# Fitting a minibinder to a phage terminase subunit

The binder covers a long, mostly helical surface of the P27 family phage terminase small subunit from Bacillus toyonensis, where aromatic and aliphatic side chains lie among charged ones.

Target sequence: NHYVDLIQDYLSLWDLKCILVDDIEETGIKVSGMHGPKSNPSINDLHKTNDRMIKILDALGLEASAEEKKGPSKPVRSARDLT

Starting binder, 94 residues: MSEADRATAEEIFREDRVLFERLGIVMAALIRIRAREAGGDPAGLAIVAELERVYERKKRVAEVMERVTSLRELSRVDKEKQSILRDWIEAMAQ

Predicted complex (target, then binder):
């Protein structure tokens, strides 16, 4: 369930990324500003969205890697667990 | 478009490829975890097989992304990625 929550967050950000890409495609990389052309604000928003998505993927990757190493049950190591 | 605008677009494409590459690493790891959790159970193995099919689709889309040269192309490919993500989440939720 924790994985599903993080994946849902990733999908929500992916949807936002799509909206931002569509805006940049439709409106342009440069837009009219008060003192001439300026960068489309959606570009900076896209970079921030991408950065957030990377952090979610890193968190998922670290959790998945840790779970793979531990196996299905947590390591229970007592003196009597030696066989 | 200008040379500066083209450089900006290329950065957007590169960032997208990194995101999709990192997603693939996560997908592969979660498939391995789900396969172990299935423990031979046919229902669990069917879910793993579905996840593997989605992962193969993801790999094919990643190859398309290597050739993207316009924002219009990126927008189109992003729709395919959304479909992949939805199928992935649905399979994971079973």
């Amino acid at each position: 369930n924790h994985y599903v929550d993080l994946i849902q967050d990733y999908l929500s950000l992916w949807d936002l990324k799509c909206i931002l890409v569509d805006d940049i495609e439709e409106t342009g990389i440069k837009v009219s500003g008060m003192h001439g052309p300026k960068s489309n604000p959606s570009i900076n928003d896209l970079h921030k969205t991408n950065d957030r998505m990377i952090k979610i993927l890193d968190a998922l990757g670290l959790e998945a890697s840790a779970e793979e190493k531990k196996g299905p049950s947590k390591p229970v190591r007592s003196a009597r667990d030696l066989t | 478009m200008s040379e500066a605008d083209r450089a900006t677009a290329e950065e957007i494409f590169r960032e997208d490829r990194v995101l999709f590459e990192r997603l693939g690493i996560v997908m592969a790891a979660l498939i391995r975890i789900r396969a172990r959790e299935a423990g031979g159970d046919p229902a669990g193995l069917a879910i793993v097989a579905e996840l593997e099919r989605v992962y193969e689709r993801k790999k094919r889309v990643a190859e398309v992304m290597e050739r993207v040269t316009s924002l219009r192309e990126l927008s189109r490919v992003d729709k395919e990625k959304q479909s992949i993500l939805r199928d992935w989440i649905e399979a994971m939720a079973q």

The binder meets this surface with helices 1 and 3. All structures and outcomes here are a model's predictions, plausible but untested by experiment. Each trial mutates the best binder so far, the incumbent, and is compared with it. Mutations carry forward only when a variant becomes the incumbent.

## Trial 1: A9G + A29G

What happens when two alanines in helix 1 become glycine? Predicted binding is far weaker. Before and after, position 9 only grazes target I29, as position 29 does target A64 and E68, although binder I33 loses contact with target E68. Glycine's flexibility may destabilize the helix.

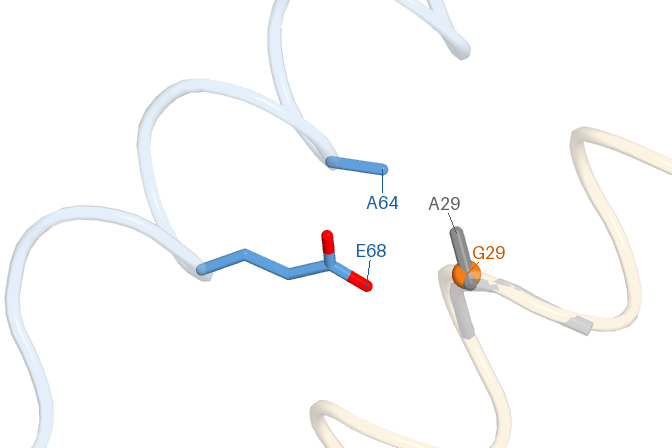
A29G near target A64 and E68, with the old side chain gray, the new one orange and target residues blue. Here and below, any dashes link polar atoms that lie close in one sampled model; the discussion ignores those that don't recur across predictions.

## Trial 2: M1F + K79R

How does the binder fare with phenylalanine at its N-terminus and arginine at 79 in helix 3? It ranks far lower. M1 brushes target I29 and K79 forms a salt bridge with target D22, but neither replacement holds a contact. Binder D78 also loses its bridge to target K17. Either mutation could be responsible.

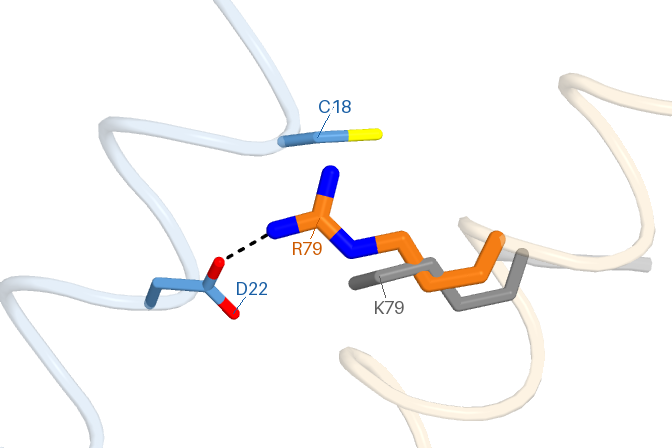
K79R with target C18 and D22.

## Trial 3: L19R + L23I

What if two helix 1 leucines become arginine and isoleucine? By the model, the variant is much less likely to bind, and its placement is uncertain. In the incumbent, L19 nestles among target K17, N50, M53 and I54, while L23 meets target Y10 and L57. A positive charge probably suits the first site poorly, though branched isoleucine may also misfit.

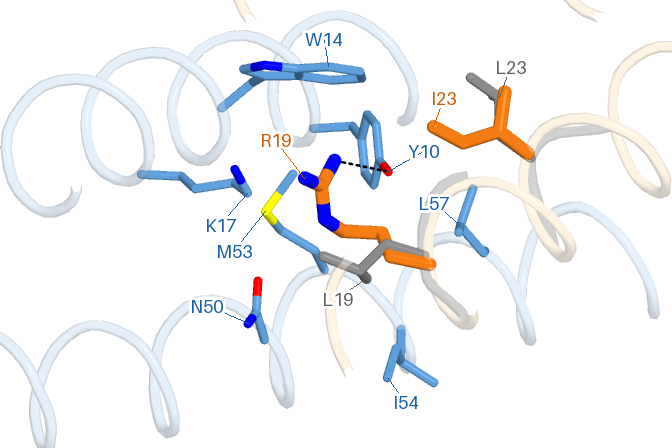
L19R + L23I amid target Y10, K17, N50, M53, I54 and L57.

## Trial 4: A9E + Q82S

What do glutamate in helix 1 and serine in helix 3 do together? The variant is expected to be a stronger binder and becomes the incumbent. E9 rests against target I29, which alanine hardly reaches. S82 hydrogen-bonds to target W14, replacing glutamine's bond to target D15 and contact with C18. Either change may outweigh the loss of binder K79's salt bridge.

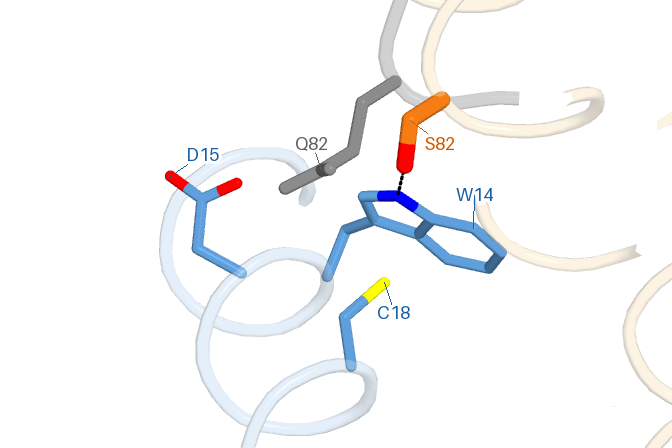
Q82S beside target W14, D15 and C18.

## Trial 5: I12A + L30A

What follows when two aliphatic residues in helix 1 shrink to alanine? The design ranks far lower, and the model cannot place it reliably. I12 ordinarily covers target L46, and L30 covers target Y3. Trimming both plausibly removes hydrophobic support at widely separated points.

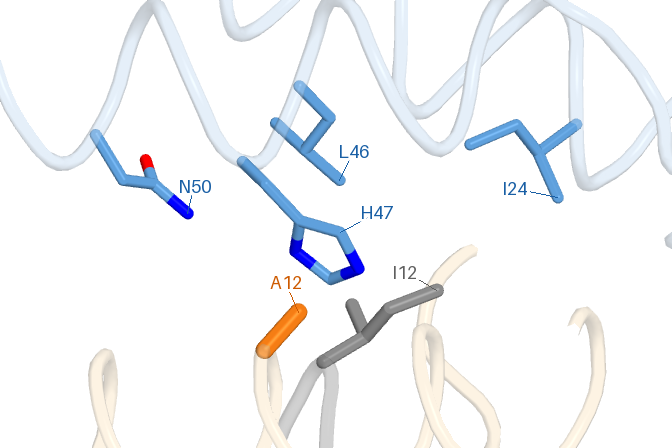
I12A, laid onto the incumbent's pose, near target I24, L46, H47 and N50.

## Trial 6: E9D + R22S

How do shorter polar residues at 9 and 22 in helix 1 compare? They make predicted binding much weaker. D9 lacks glutamate's contact with target I29. S22 still touches target L57 but cannot reproduce arginine's salt bridge to target D58. The binder shifts, and its E15 lets go of target H47. Both reach and charge may matter.

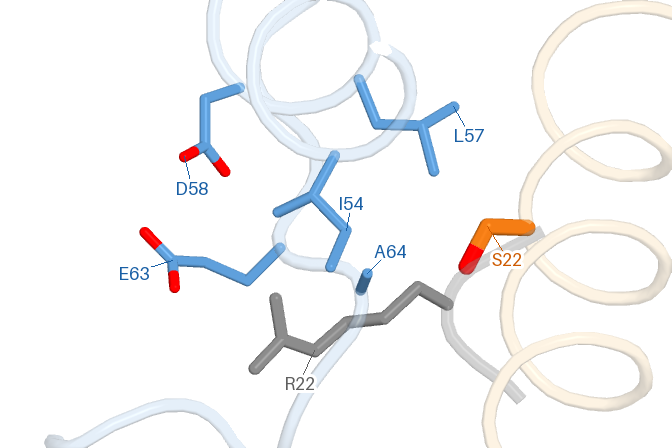
R22S with target I54, L57 and D58.

## Trial 7: T8V

Does exchanging threonine's hydroxyl for a methyl in helix 1 matter? Predicted binding is about the same, so T8 stays. Both side chains lie against target I29 and I43, suggesting that their shared shape counts for more than the hydroxyl.

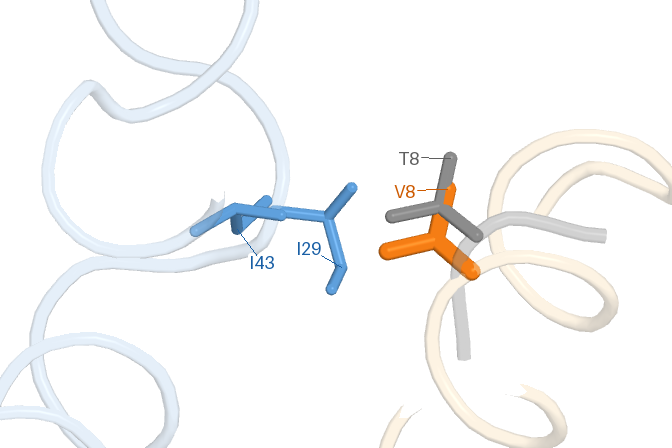
T8V against target I29 and I43.

## Trial 8: I33P + L71A

What comes of proline in helix 1 and alanine in helix 3? A far weaker binder is expected. Position 33 loses target A64, E67 and E68, position 71 loses target I24 and E25, and the binder docks differently. Proline may distort the helix, while alanine offers less packing surface.

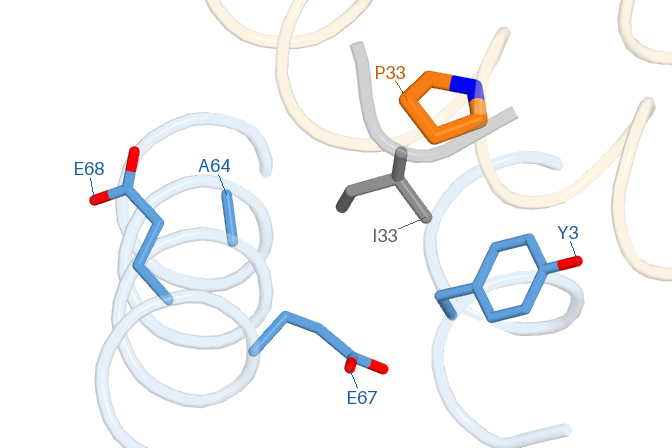
I33P near target Y3, A64, E67 and E68.

## Trial 9: R86L

What if arginine 86 in helix 3 becomes leucine? Binding is much less likely, by the model, which finds no dependable arrangement. R86 has no persistent contact in the incumbent, so contacts do not explain this. Its salt bridge to target D15 in the starting design hints that the charge matters.

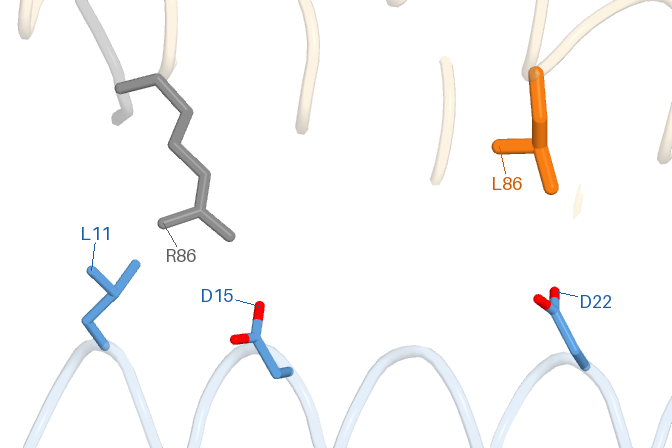
R86L, laid onto the incumbent's pose, with target L11, D15 and D22.

## Trial 10: E11D

Does shortening this helix 1 acid make a difference? The rank hardly moves, and E11 is retained. Aspartate gives up glutamate's contact with target H47, which therefore seems dispensable.

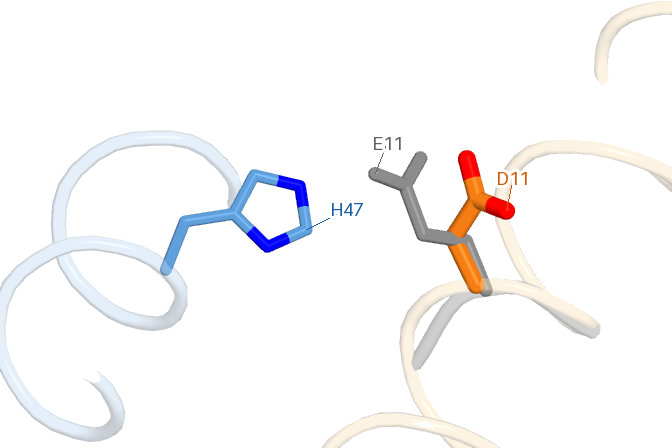
E11D beside target H47.

## Trial 11: L23E

How does an acid do at position 23 of helix 1? Predicted binding weakens sharply, with no trustworthy pose. The incumbent's leucine leans on target L57, a nonpolar neighbor unlikely to compensate a carboxylate for the water it sheds.

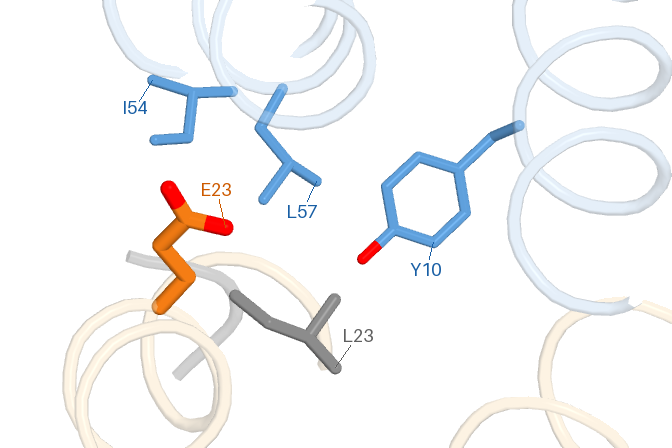
L23E near target Y10, I54 and L57.

## Trial 12: F20H + S82R

Where do histidine in helix 1 and arginine in helix 3 leave the design? It ranks lower. R82 trades serine's hydrogen bond to target W14 for packing on that ring and a salt bridge to target D15. Neither residue at 20 steadily touches the target. The contacts offer no clear cause for the decline.

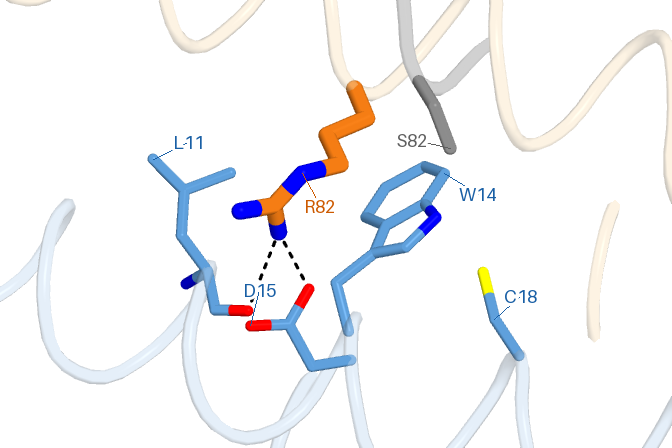
S82R with target L11, W14, D15 and C18.

## Trial 13: D5M + I12A

What results from methionine at 5 and alanine at 12, early in helix 1? The variant is expected to bind far more weakly. M5 touches target G28 and I29 but forfeits aspartate's salt bridge to target K30. A12 scarcely reaches target L46, and the binder shifts. Both losses may contribute.

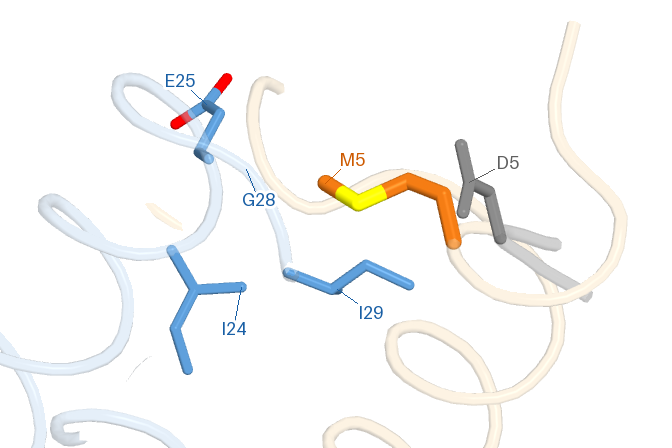
D5M, with the old binder laid onto the new pose, near target G28 and I29.

## Trial 14: E15L + R72Y

What happens when leucine and tyrosine replace charged residues in helices 1 and 3? The model finds binding far less likely. E15 hydrogen-bonds to target H47 and N50, whereas L15 lies against target N50 and I54 in a different pose. Y72 drops arginine's faint contact with target E25. The missing hydrogen bonds are a plausible cause, but are not tested alone.

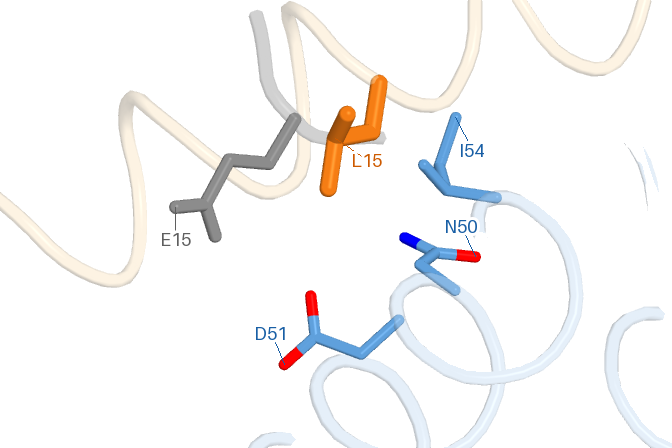
E15L, with the old binder laid onto the new pose, near target N50, D51 and I54.

## Trial 15: L45Q

What does a polar residue at 45 in helix 2 change? Predicted binding is essentially unaltered, and the incumbent stands. Neither leucine nor glutamine engages the target here, which probably explains the tolerance.

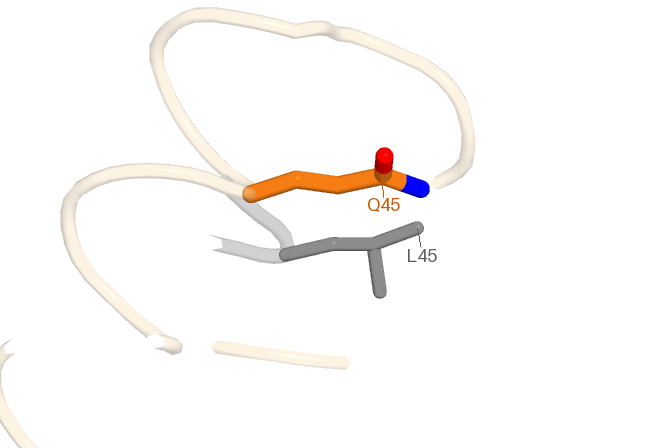
L45Q, with no target residue close enough to draw.

## Trial 16: V18Q + K79R

How does K79R behave alongside glutamine in helix 1? The pair ranks about level with the incumbent and is not kept. Q18 meets target I54 more fully than valine does, and R79 skims target D22. Unlike in trial 2, the incumbent's K79 has no salt bridge to lose, which may explain the contrast, as may the different partner mutation.

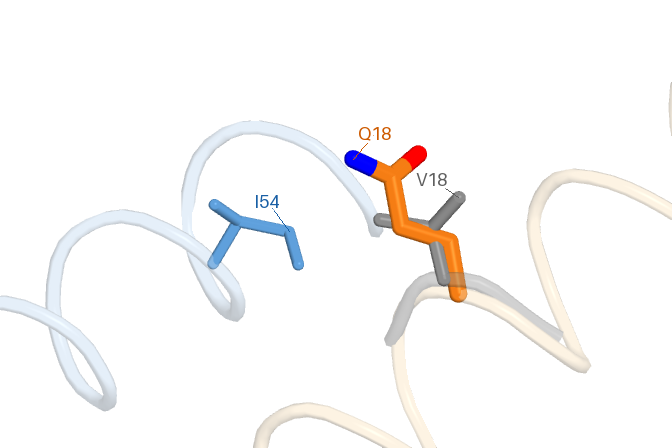
V18Q beside target I54.

## Trial 17: I12L + L71A

What if an isomer swap in helix 1 accompanies alanine at 71? Much weaker binding is predicted. L12 keeps target L46 and adds H47, but A71 loses target I24 and E25. The binder shifts, breaking its R36 hydrogen bond to the backbone of target E67. As in trial 8, lost packing at 71 is a suspect, though the partner mutation may share the blame.

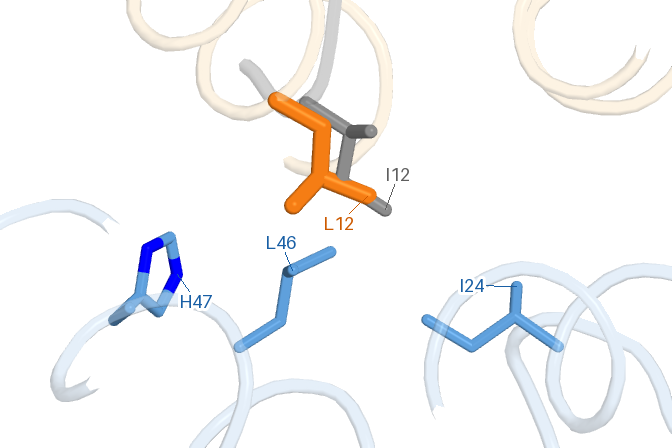
I12L with target I24, L46 and H47.

## Trial 18: R72K

Does the choice of positive residue at 72 in helix 3 matter? The variant is about as likely to bind, by the model, and R72 remains. Both residues make only glancing contact with target E25, and both complement its charge.

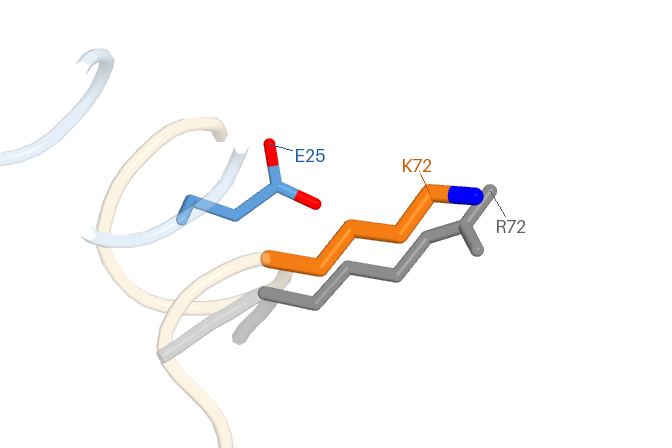
R72K near target E25.

## Trial 19: V26F

What does an aromatic ring do at 26 in helix 1? Predicted binding is stronger, making this the new incumbent. Valine touches target L57 and L60, whereas phenylalanine keeps L60 and reaches target Y3. Binder L19 gains a backbone hydrogen bond with target Y10, although binder L23 loses target L57. The larger ring probably fills this hydrophobic patch better.

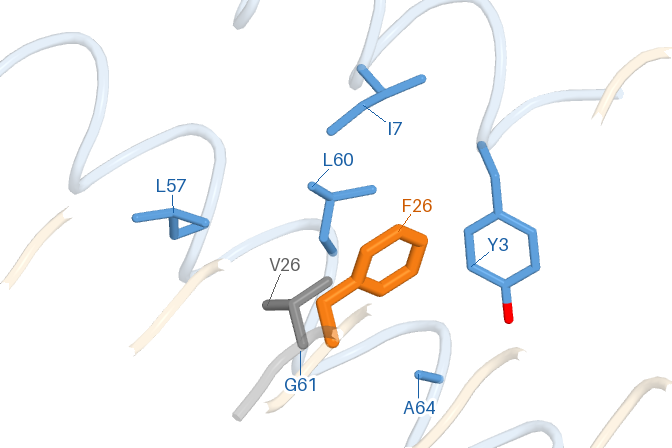
V26F among target Y3, I7, L57 and L60.

## What this target wants from a binder

The best design carries A9E + V26F + Q82S and ranks far higher than the start, with a confidently modelled interface.

Final sequence: MSEADRATEEEIFREDRVLFERLGIFMAALIRIRAREAGGDPAGLAIVAELERVYERKKRVAEVMERVTSLRELSRVDKEKSSILRDWIEAMAQ

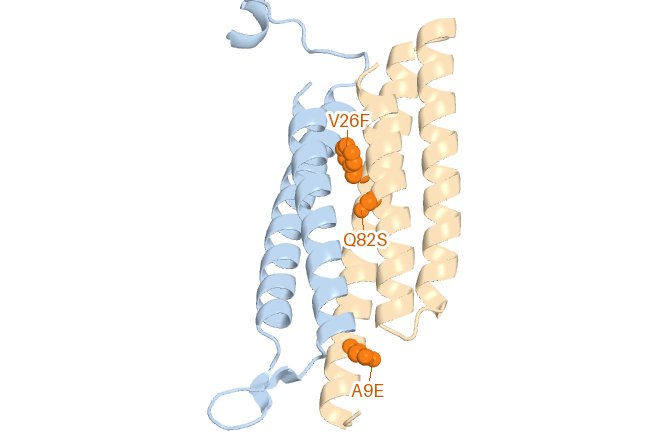
The final complex, with the target pale blue, the binder pale orange and the side chains of A9E, V26F and Q82S as orange spheres.

The predictions favor a hydrophobic stripe on binder helix 1: I12 against target L46, L19 against M53 and I54, L23 against Y10, and an aromatic F26, with L30, against Y3. Binder I33 extends it to target A64. On helix 3, binder L71 covers target I24, while the unvaried L85 and I89 cover target I7 and L11.

Around this core, they favor matching polar partners: binder D5 for target K30, E15 for target H47 and N50, R22 for target D58, and R86 for target D15. Glutamate at 9 and serine at 82 are favored as a pair, with S82 bonding to target D15 in the final model. Binder positions 8, 11, 45 and 72 tolerate the single mutations tried.

The predictions argue against an acid at 23 or leucine at 86. Less directly, since these mutations come in pairs, they disfavor glycine or proline in helix 1, a positive charge at 19, trimmed hydrophobic side chains and removal of the polar partners.